# Changing a minibinder against an HPr family phosphocarrier protein

The target is an HPr family phosphocarrier protein from Eubacteriales.

Target sequence: MMKEIKVSSFKQVKDIVSAAASCECELNVQDLKGVIADAKSILGLMNLDYKHPVKLMGENAEEVEQVYNAVVQ

Starting binder sequence: SDDGAELIRLNKRFISFLEEALREAGAGTADEVFRVAERMIRRTPGELGEDLAFFVRQAERAFRRQQRRRGRENPSAAHLAEFVRDARRRADRQ

Predicted structure:
Amino acid sequence: MMKEIKVSSFKQVKDIVSAAASCECELNVQDLKGVIADAKSILGLMNLDYKHPVKLMGENAEEVEQVYNAVVQ
Amino acid sequence: SDDGAELIRLNKRFISFLEEALREAGAGTADEVFRVAERMIRRTPGELGEDLAFFVRQAERAFRRQQRRRGRENPSAAHLAEFVRDARRRADRQ
């Protein structure tokens, strides 16, 4: 399962980490350059390039959608 | 301003904050560095202070997880300095 997100603020990064922390499955975010970060890691997420939309990815579609909905207002 | 550029600047500011806490604390334990960081956060008003608190809390959790995997229950300031240097290196590649 994959959802694209335009991340424009630190609030949205906080929303990703907070929502992903409630999830059981592995969740990843990938930037345009191919760098992958654990969605549960603020350090990993802050090192991504957010100039372009990023890809939220996971095997559990419900958990991917939960994180997506938490970020997209 | 470019939103991506703002997040890059913020990441570097967060890392600089930890680097300053390391310098102020000096030699000792990582716990002492985090206590210095908490005092610095209390002096930082508004949204920036709240964001620093969130960042530092999450960075501490990640650091402790890494150190426990390496068998360290009471890591030093030098161990934290290495962790922060790795984060700085990645941020500079942005």

All structures and outcomes described here are computed predictions, and none is a laboratory measurement.

## Candidate 1: L10G

Problem: The starting binder is the first template, meaning the best design so far. What happens when L10, in its helix 1, becomes glycine?

Solution: The predicted effect of L10G is strongly negative, so the template stays. Binder L10 rests against target F10, whereas glycine makes no lasting contact. Removing the side chain probably leaves the aromatic ring less covered, and glycine may also loosen the helix.

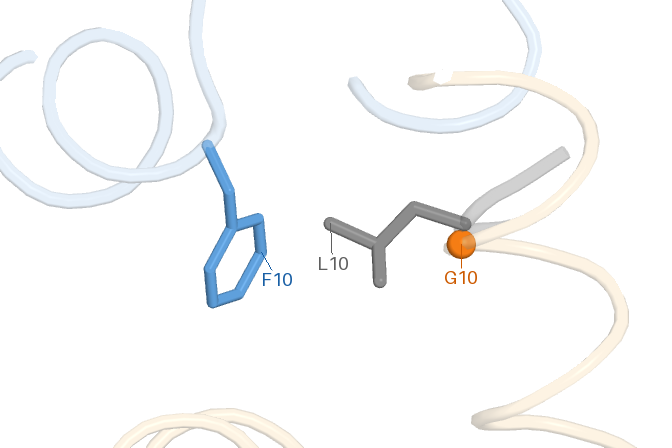
L10G beside target F10, with the old side chain in gray, the new residue in orange and the target in blue. The close-ups each come from a single predicted structure, whose polar contacts are dashed; the text goes by what most predictions agree on, which may be fewer bonds.

## Candidate 2: F14Y

Problem: F14Y adds a hydroxyl group to a ring in binder helix 1. How does the candidate fare?

Solution: F14Y has a neutral predicted effect and is not kept. Binder F14 touches target F10 and M46, while tyrosine retains only F10. Elsewhere, binder A62 meets target S41. The contact with M46 may be dispensable, or the new contact may offset its loss.

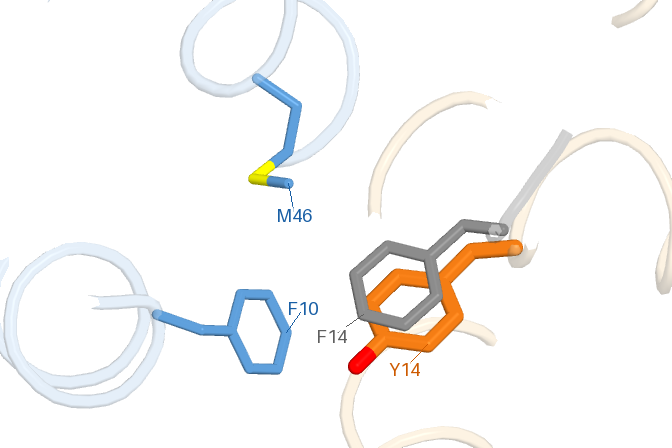
F14Y with target F10 and M46.

## Candidate 3: D3P and I8V

Problem: What follows from making D3P and I8V together in binder helix 1?

Solution: For D3P with I8V, the predicted effect is positive, and both enter the template. Proline lies against target S8 as aspartate does, and neither residue at binder position 8 holds a target contact. The contacts therefore leave the gain unexplained. Proline often suits the first turn of a helix, but neither change can be credited alone.

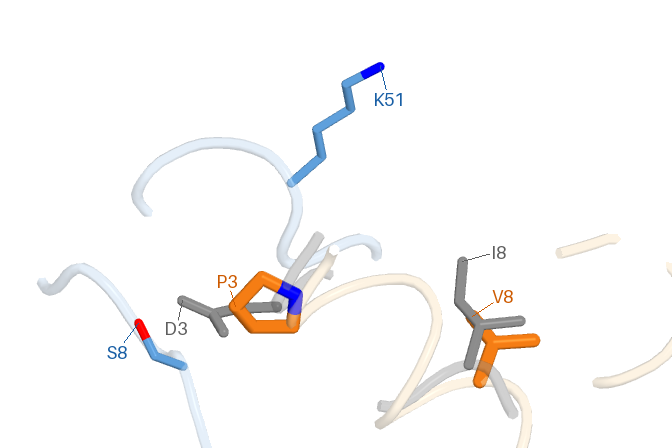
D3P and I8V with target S8 and K51.

## Candidate 4: F54M

Problem: In binder helix 3, F54M trades an aromatic ring for a flexible nonpolar chain. What is the outcome?

Solution: F54M is strongly negative in its predicted effect, and the template keeps F54. The ring spans target K14 and V17, but methionine reaches only K14. A broad, rigid side chain may be needed to cover both the valine and the hydrocarbon stretch of the lysine.

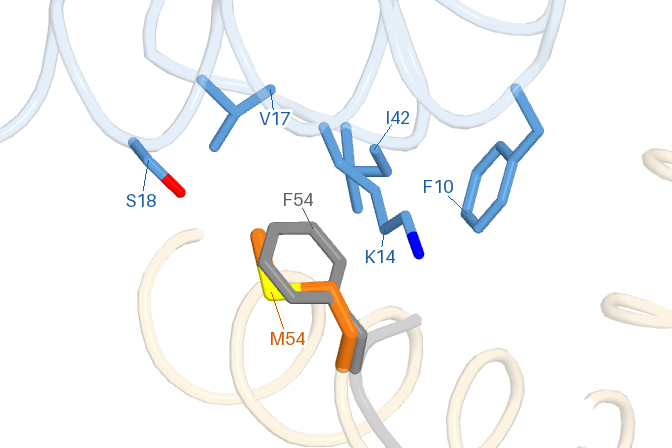
F54M among target F10, K14, V17, S18 and I42.

## Candidate 5: N11I

Problem: How does the design respond when polar N11, in binder helix 1, becomes isoleucine?

Solution: N11I has a large negative predicted effect and is set aside. Asparagine sits against target M46 and hydrogen bonds to both the M46 backbone and target N47. Isoleucine still touches M46, as binder F55 now does too, but its side chain cannot form hydrogen bonds. The likely cost is covering polar target groups without giving them a partner.

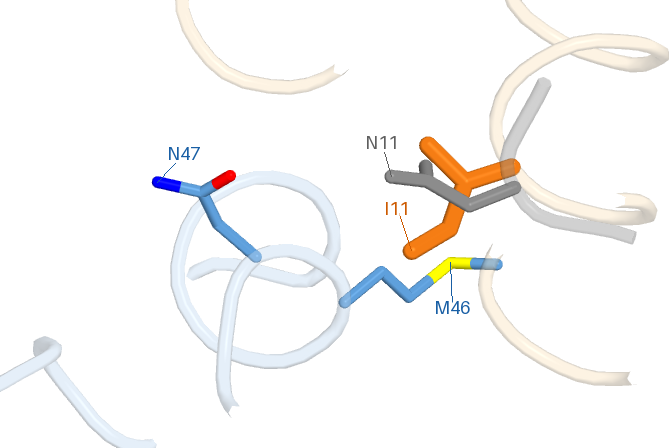
N11I with target M46 and N47.

## Candidate 6: P3S and F14L

Problem: Binder helix 1 receives both P3S and F14L. How does this compare with the template?

Solution: Together, P3S and F14L are predicted to be neutral, and neither is carried forward. Serine preserves the contact with target S8. Leucine holds target F10 but lets go of M46, which binder L10 picks up. Binder A62 and R65 also gain contacts with target S41 and K40, respectively. The packing seems to be redistributed with little net cost.

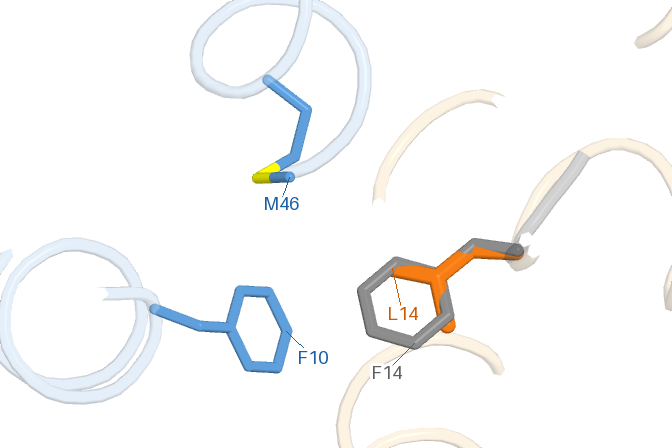
F14L with target F10 and M46.

## Candidate 7: R65E

Problem: R65E reverses a charge in binder helix 3. What does that do?

Solution: The predicted effect of R65E is negligible, so R65 remains. Arginine forms a salt bridge with target D38, while glutamate has no stable partner on the target. The bridge apparently adds little, as is common when water competes for charged groups.

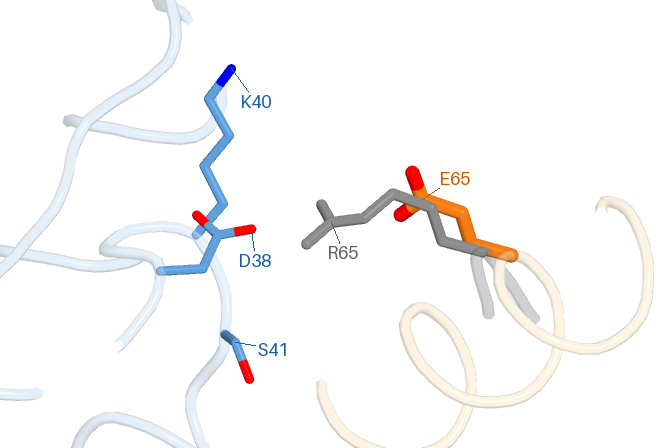
R65E near target D38, K40 and S41.

## Candidate 8: G4A

Problem: What comes of adding a methyl group to binder helix 1 through G4A?

Solution: G4A has a positive predicted effect and joins the template. Glycine makes no persistent target contact, but alanine nestles against target Y50 and K51. Binder A62 also meets target S41. The methyl group plausibly fills a small gap, and alanine's greater preference for helices may steady this end of the binder.

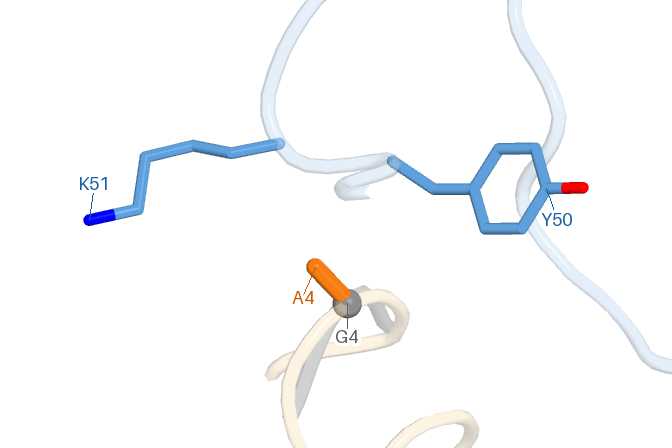
G4A beside target Y50 and K51.

## Candidate 9: F14L

Problem: F14L is now made alone in binder helix 1. How does leucine compare with phenylalanine?

Solution: On its own, F14L is neutral in predicted effect, and the template is unchanged. Leucine again keeps target F10 and loses target M46, which binder L10 then touches. An aromatic ring appears unnecessary here, perhaps because a neighbour one helical turn away can cover the methionine.

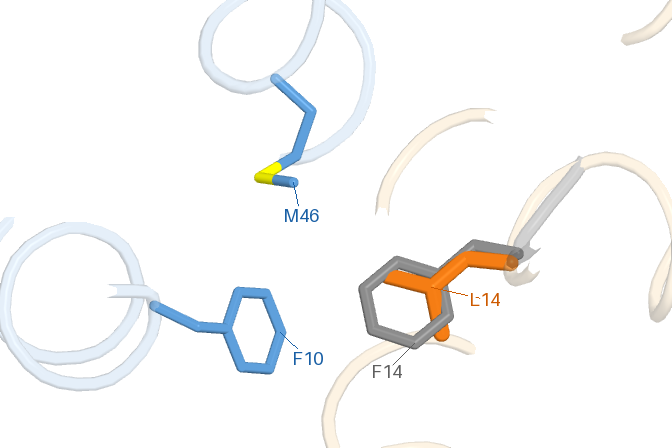
F14L next to target F10 and M46.

## Candidate 10: P3L

Problem: What happens when P3L places a larger hydrophobic side chain at the start of binder helix 1?

Solution: With P3L the predicted effect is negative, so proline stays. Both residues lie against target S8, and the contacts offer no explanation. One possibility is that leucine suits the beginning of this helix less well than proline or serine.

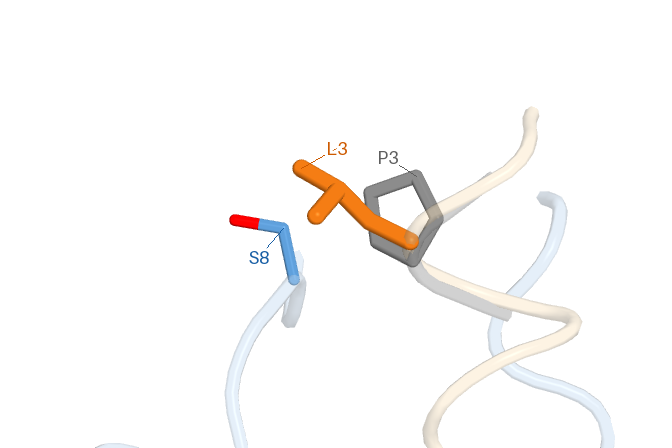
P3L beside target S8.

## Candidate 11: F14Q and Q94R

Problem: This candidate combines F14Q in helix 1 with Q94R in the binder's terminal loop. What is the result?

Solution: F14Q with Q94R has no appreciable predicted effect, and neither is adopted. Binder Q14 keeps target F10, while target M46 passes to binder L10. Binder Q94 touches target N47 and hydrogen bonds to the backbone of M46 and N47; arginine instead rests on target D49, near the like charge of target K33. Binder A59 also loses target L43. The terminal hydrogen bonds seem expendable, although the paired changes could mask each other.

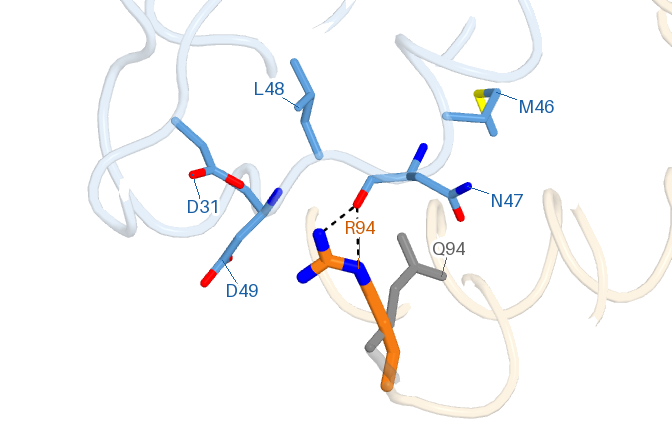
Q94R with target D31, M46, N47, L48 and D49.

## Candidate 12: Q94K

Problem: How does the design fare with Q94K alone, which puts a positive side chain at the binder's end?

Solution: The predicted effect is neutral for Q94K, and Q94 is retained. Lysine still touches target N47 and bonds to its backbone, but the bond to the target M46 backbone disappears. So does one from the backbone of binder A91 to N47. This suggests that the exact bonding at the terminus matters little.

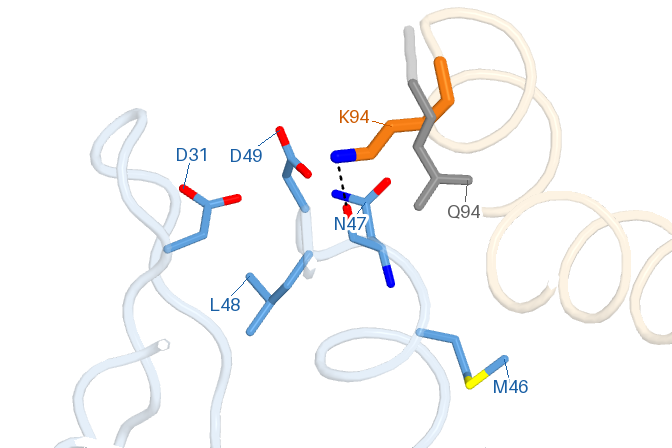
Q94K with target D31, M46, N47, L48 and D49.

## Candidate 13: N11F

Problem: N11F replaces an amide with an aromatic ring in binder helix 1. What follows?

Solution: N11F carries a negative predicted effect and is dropped. Phenylalanine stays against target M46 but lacks asparagine's hydrogen bond to that backbone. Binder A59, A62 and R65 also part from target L43, S41 and D38, respectively. As with isoleucine, nonpolar contact seems a poor substitute for a well-placed hydrogen bond.

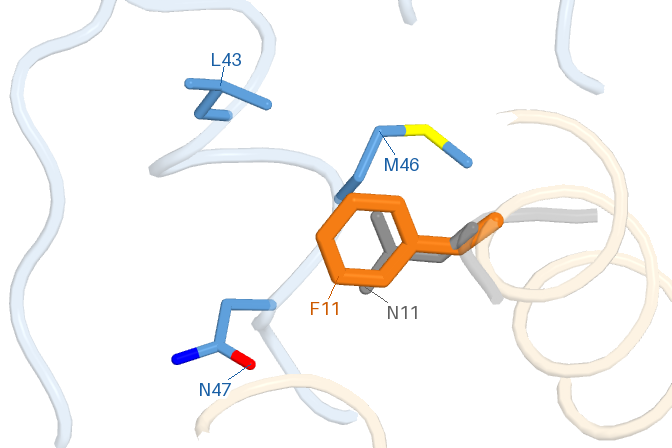
N11F among target L43, M46 and N47.

## Candidate 14: F55A

Problem: What results from trimming F55, in binder helix 3, to alanine?

Solution: The predicted effect of F55A is negative, leaving the template as it is. The ring covers target I42 and L43, whereas alanine only grazes I42. Binder L7 and L10 gain contact with target M46, and L7 loses target S9. These shifts apparently cannot make up for uncovering a hydrophobic patch.

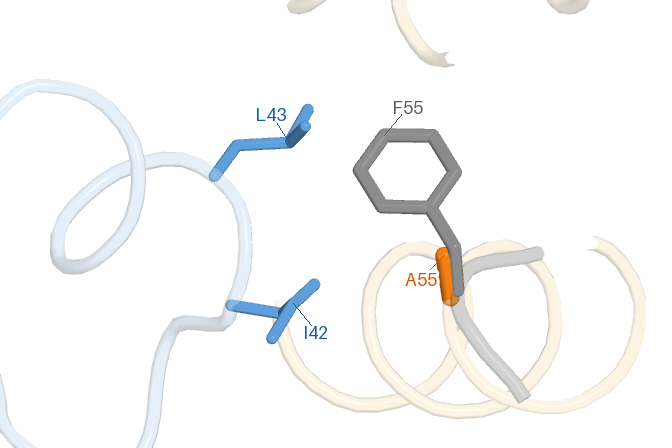
F55A beside target I42 and L43.

## Candidate 15: R90L

Problem: R90L removes a charge from binder helix 4. How does the candidate compare?

Solution: R90L comes out neutral in the predictions and is not taken up. Arginine and leucine both lean on target N47, which suggests that this contact does not depend on charge.

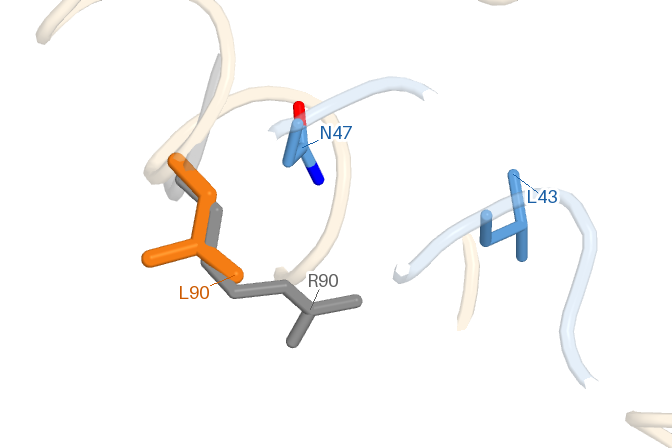
R90L near target L43 and N47.

## Candidate 16: F55V and R65Y

Problem: What happens when binder helix 3 takes both F55V and R65Y?

Solution: F55V and R65Y have a negative predicted effect as a pair, and both are discarded. Valine touches target F10 in place of I42 and L43, and binder F83 loses L43 too. Tyrosine has no settled contact, ending both arginine's salt bridge to target D38 and its closeness to the like charge of target K40. Binder L7 trades target S9 for M46. Given the results for F55A and R65E, lost hydrophobic cover is the likelier cause, though this candidate does not isolate it.

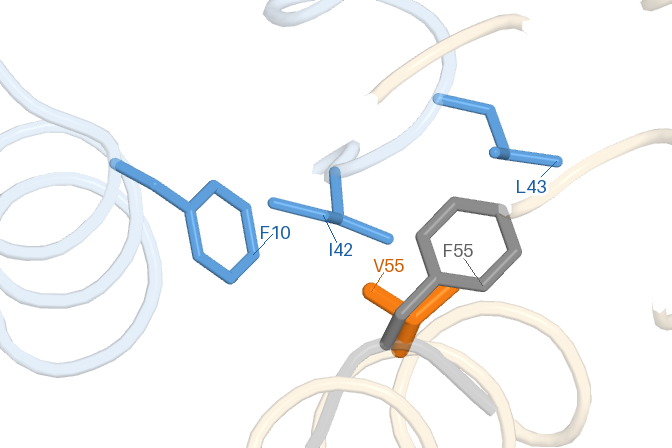
F55V with target F10, I42 and L43.

## Candidate 17: L7S

Problem: L7S puts a small polar residue into binder helix 1. What is its effect?

Solution: For L7S, the predicted effect is strongly negative, so leucine stays. Binder L7 fits against target S9, F10 and Y50, while serine merely brushes target M46 and Y50. Serine is probably too short and too polar to fill the space beside these aromatic rings.

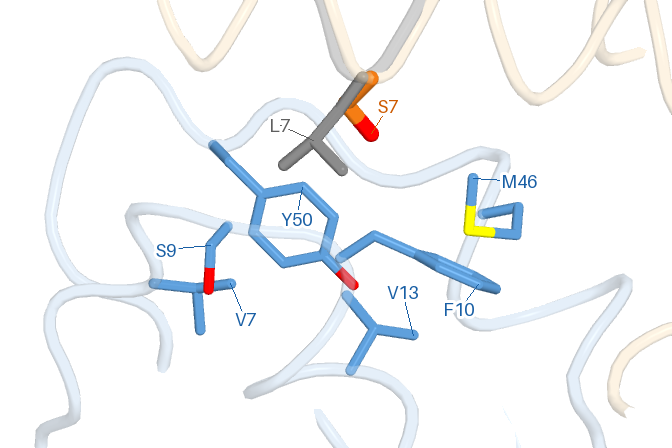
L7S among target V7, S9, F10, V13, M46 and Y50.

## Candidate 18: A62E

Problem: How does the design respond when A62E adds a longer, acidic side chain to binder helix 3?

Solution: The predicted effect of A62E is positive, and this candidate becomes the template. Alanine simply touches target S41. Glutamate hydrogen bonds to S41 and to the backbone of target I42 and L43, while lying against S41 and L43. Its carboxylate probably caps the start of a target helix, where backbone NH groups lack partners. That seems to outweigh binder A59 and A87 losing target L43, and binder R65 losing its bridge to target D38.

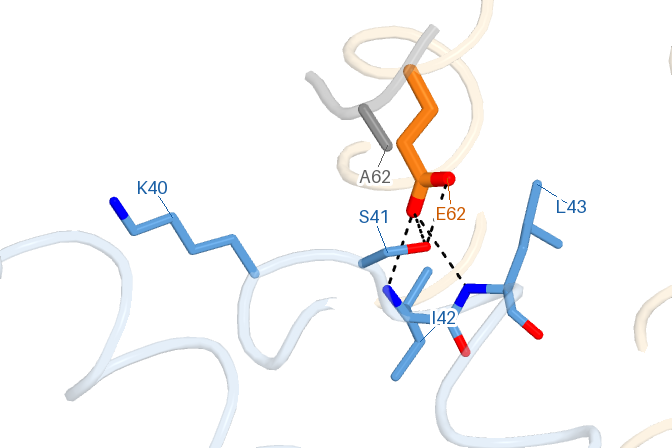
A62E with target K40, S41, I42 and L43.

## Candidate 19: F14M

Problem: What does exchanging F14 for methionine do in binder helix 1?

Solution: F14M has an essentially neutral predicted effect, and the template keeps F14. Methionine reaches target F10 and M46 just as the ring does, consistent with a position that accepts varied shapes.

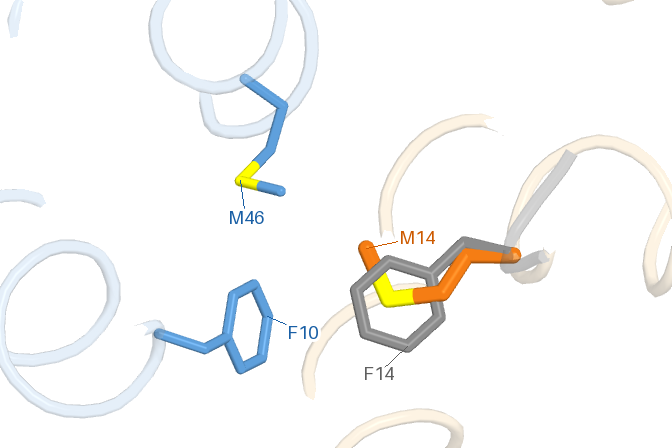
F14M with target F10 and M46.

## The best design and what the target wants

The best design carries D3P, G4A, I8V and A62E. Their combined predicted effect relative to the start is strongly positive, and the interface is modelled with confidence.

Final binder sequence: SDPAAELVRLNKRFISFLEEALREAGAGTADEVFRVAERMIRRTPGELGEDLAFFVRQAEREFRRQQRRRGRENPSAAHLAEFVRDARRRADRQ

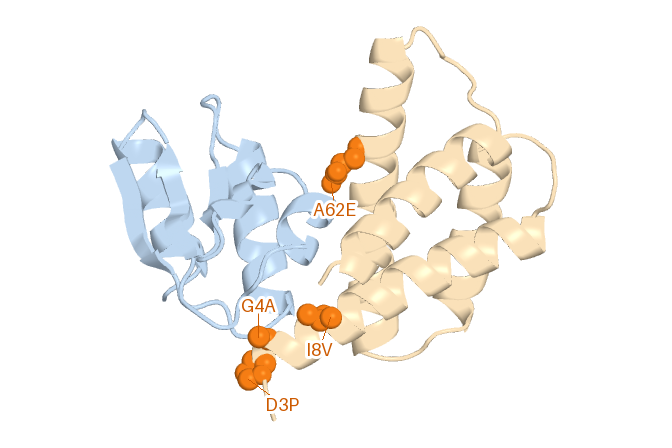
The whole final complex, with the target in pale blue, the binder in pale orange and side chains that differ from the start as orange spheres.

The predictions favor substantial nonpolar side chains over the target's hydrophobic surface. In binder helix 1, L7 and L10 cover target F10, with a small A4 against target Y50 and K51. In helix 3, aromatic F54 covers target K14 and V17, and F55 covers target I42 and L43. Binder D51, Q58 and F83 also make contacts, but their importance is untested.

Polar side chains are favored where they can bond to the target backbone: an amide at binder position 11 for target M46, and a carboxylate at position 62 for target I42 and L43. Proline suits binder position 3, though its benefit is not separated from that of I8V. Binder positions 14, 65, 90 and 94 appear tolerant.

For predicted binding, the changes to avoid are shrinking binder L7, L10 or F55, replacing the F54 ring with methionine, making N11 hydrophobic, and placing leucine at position 3.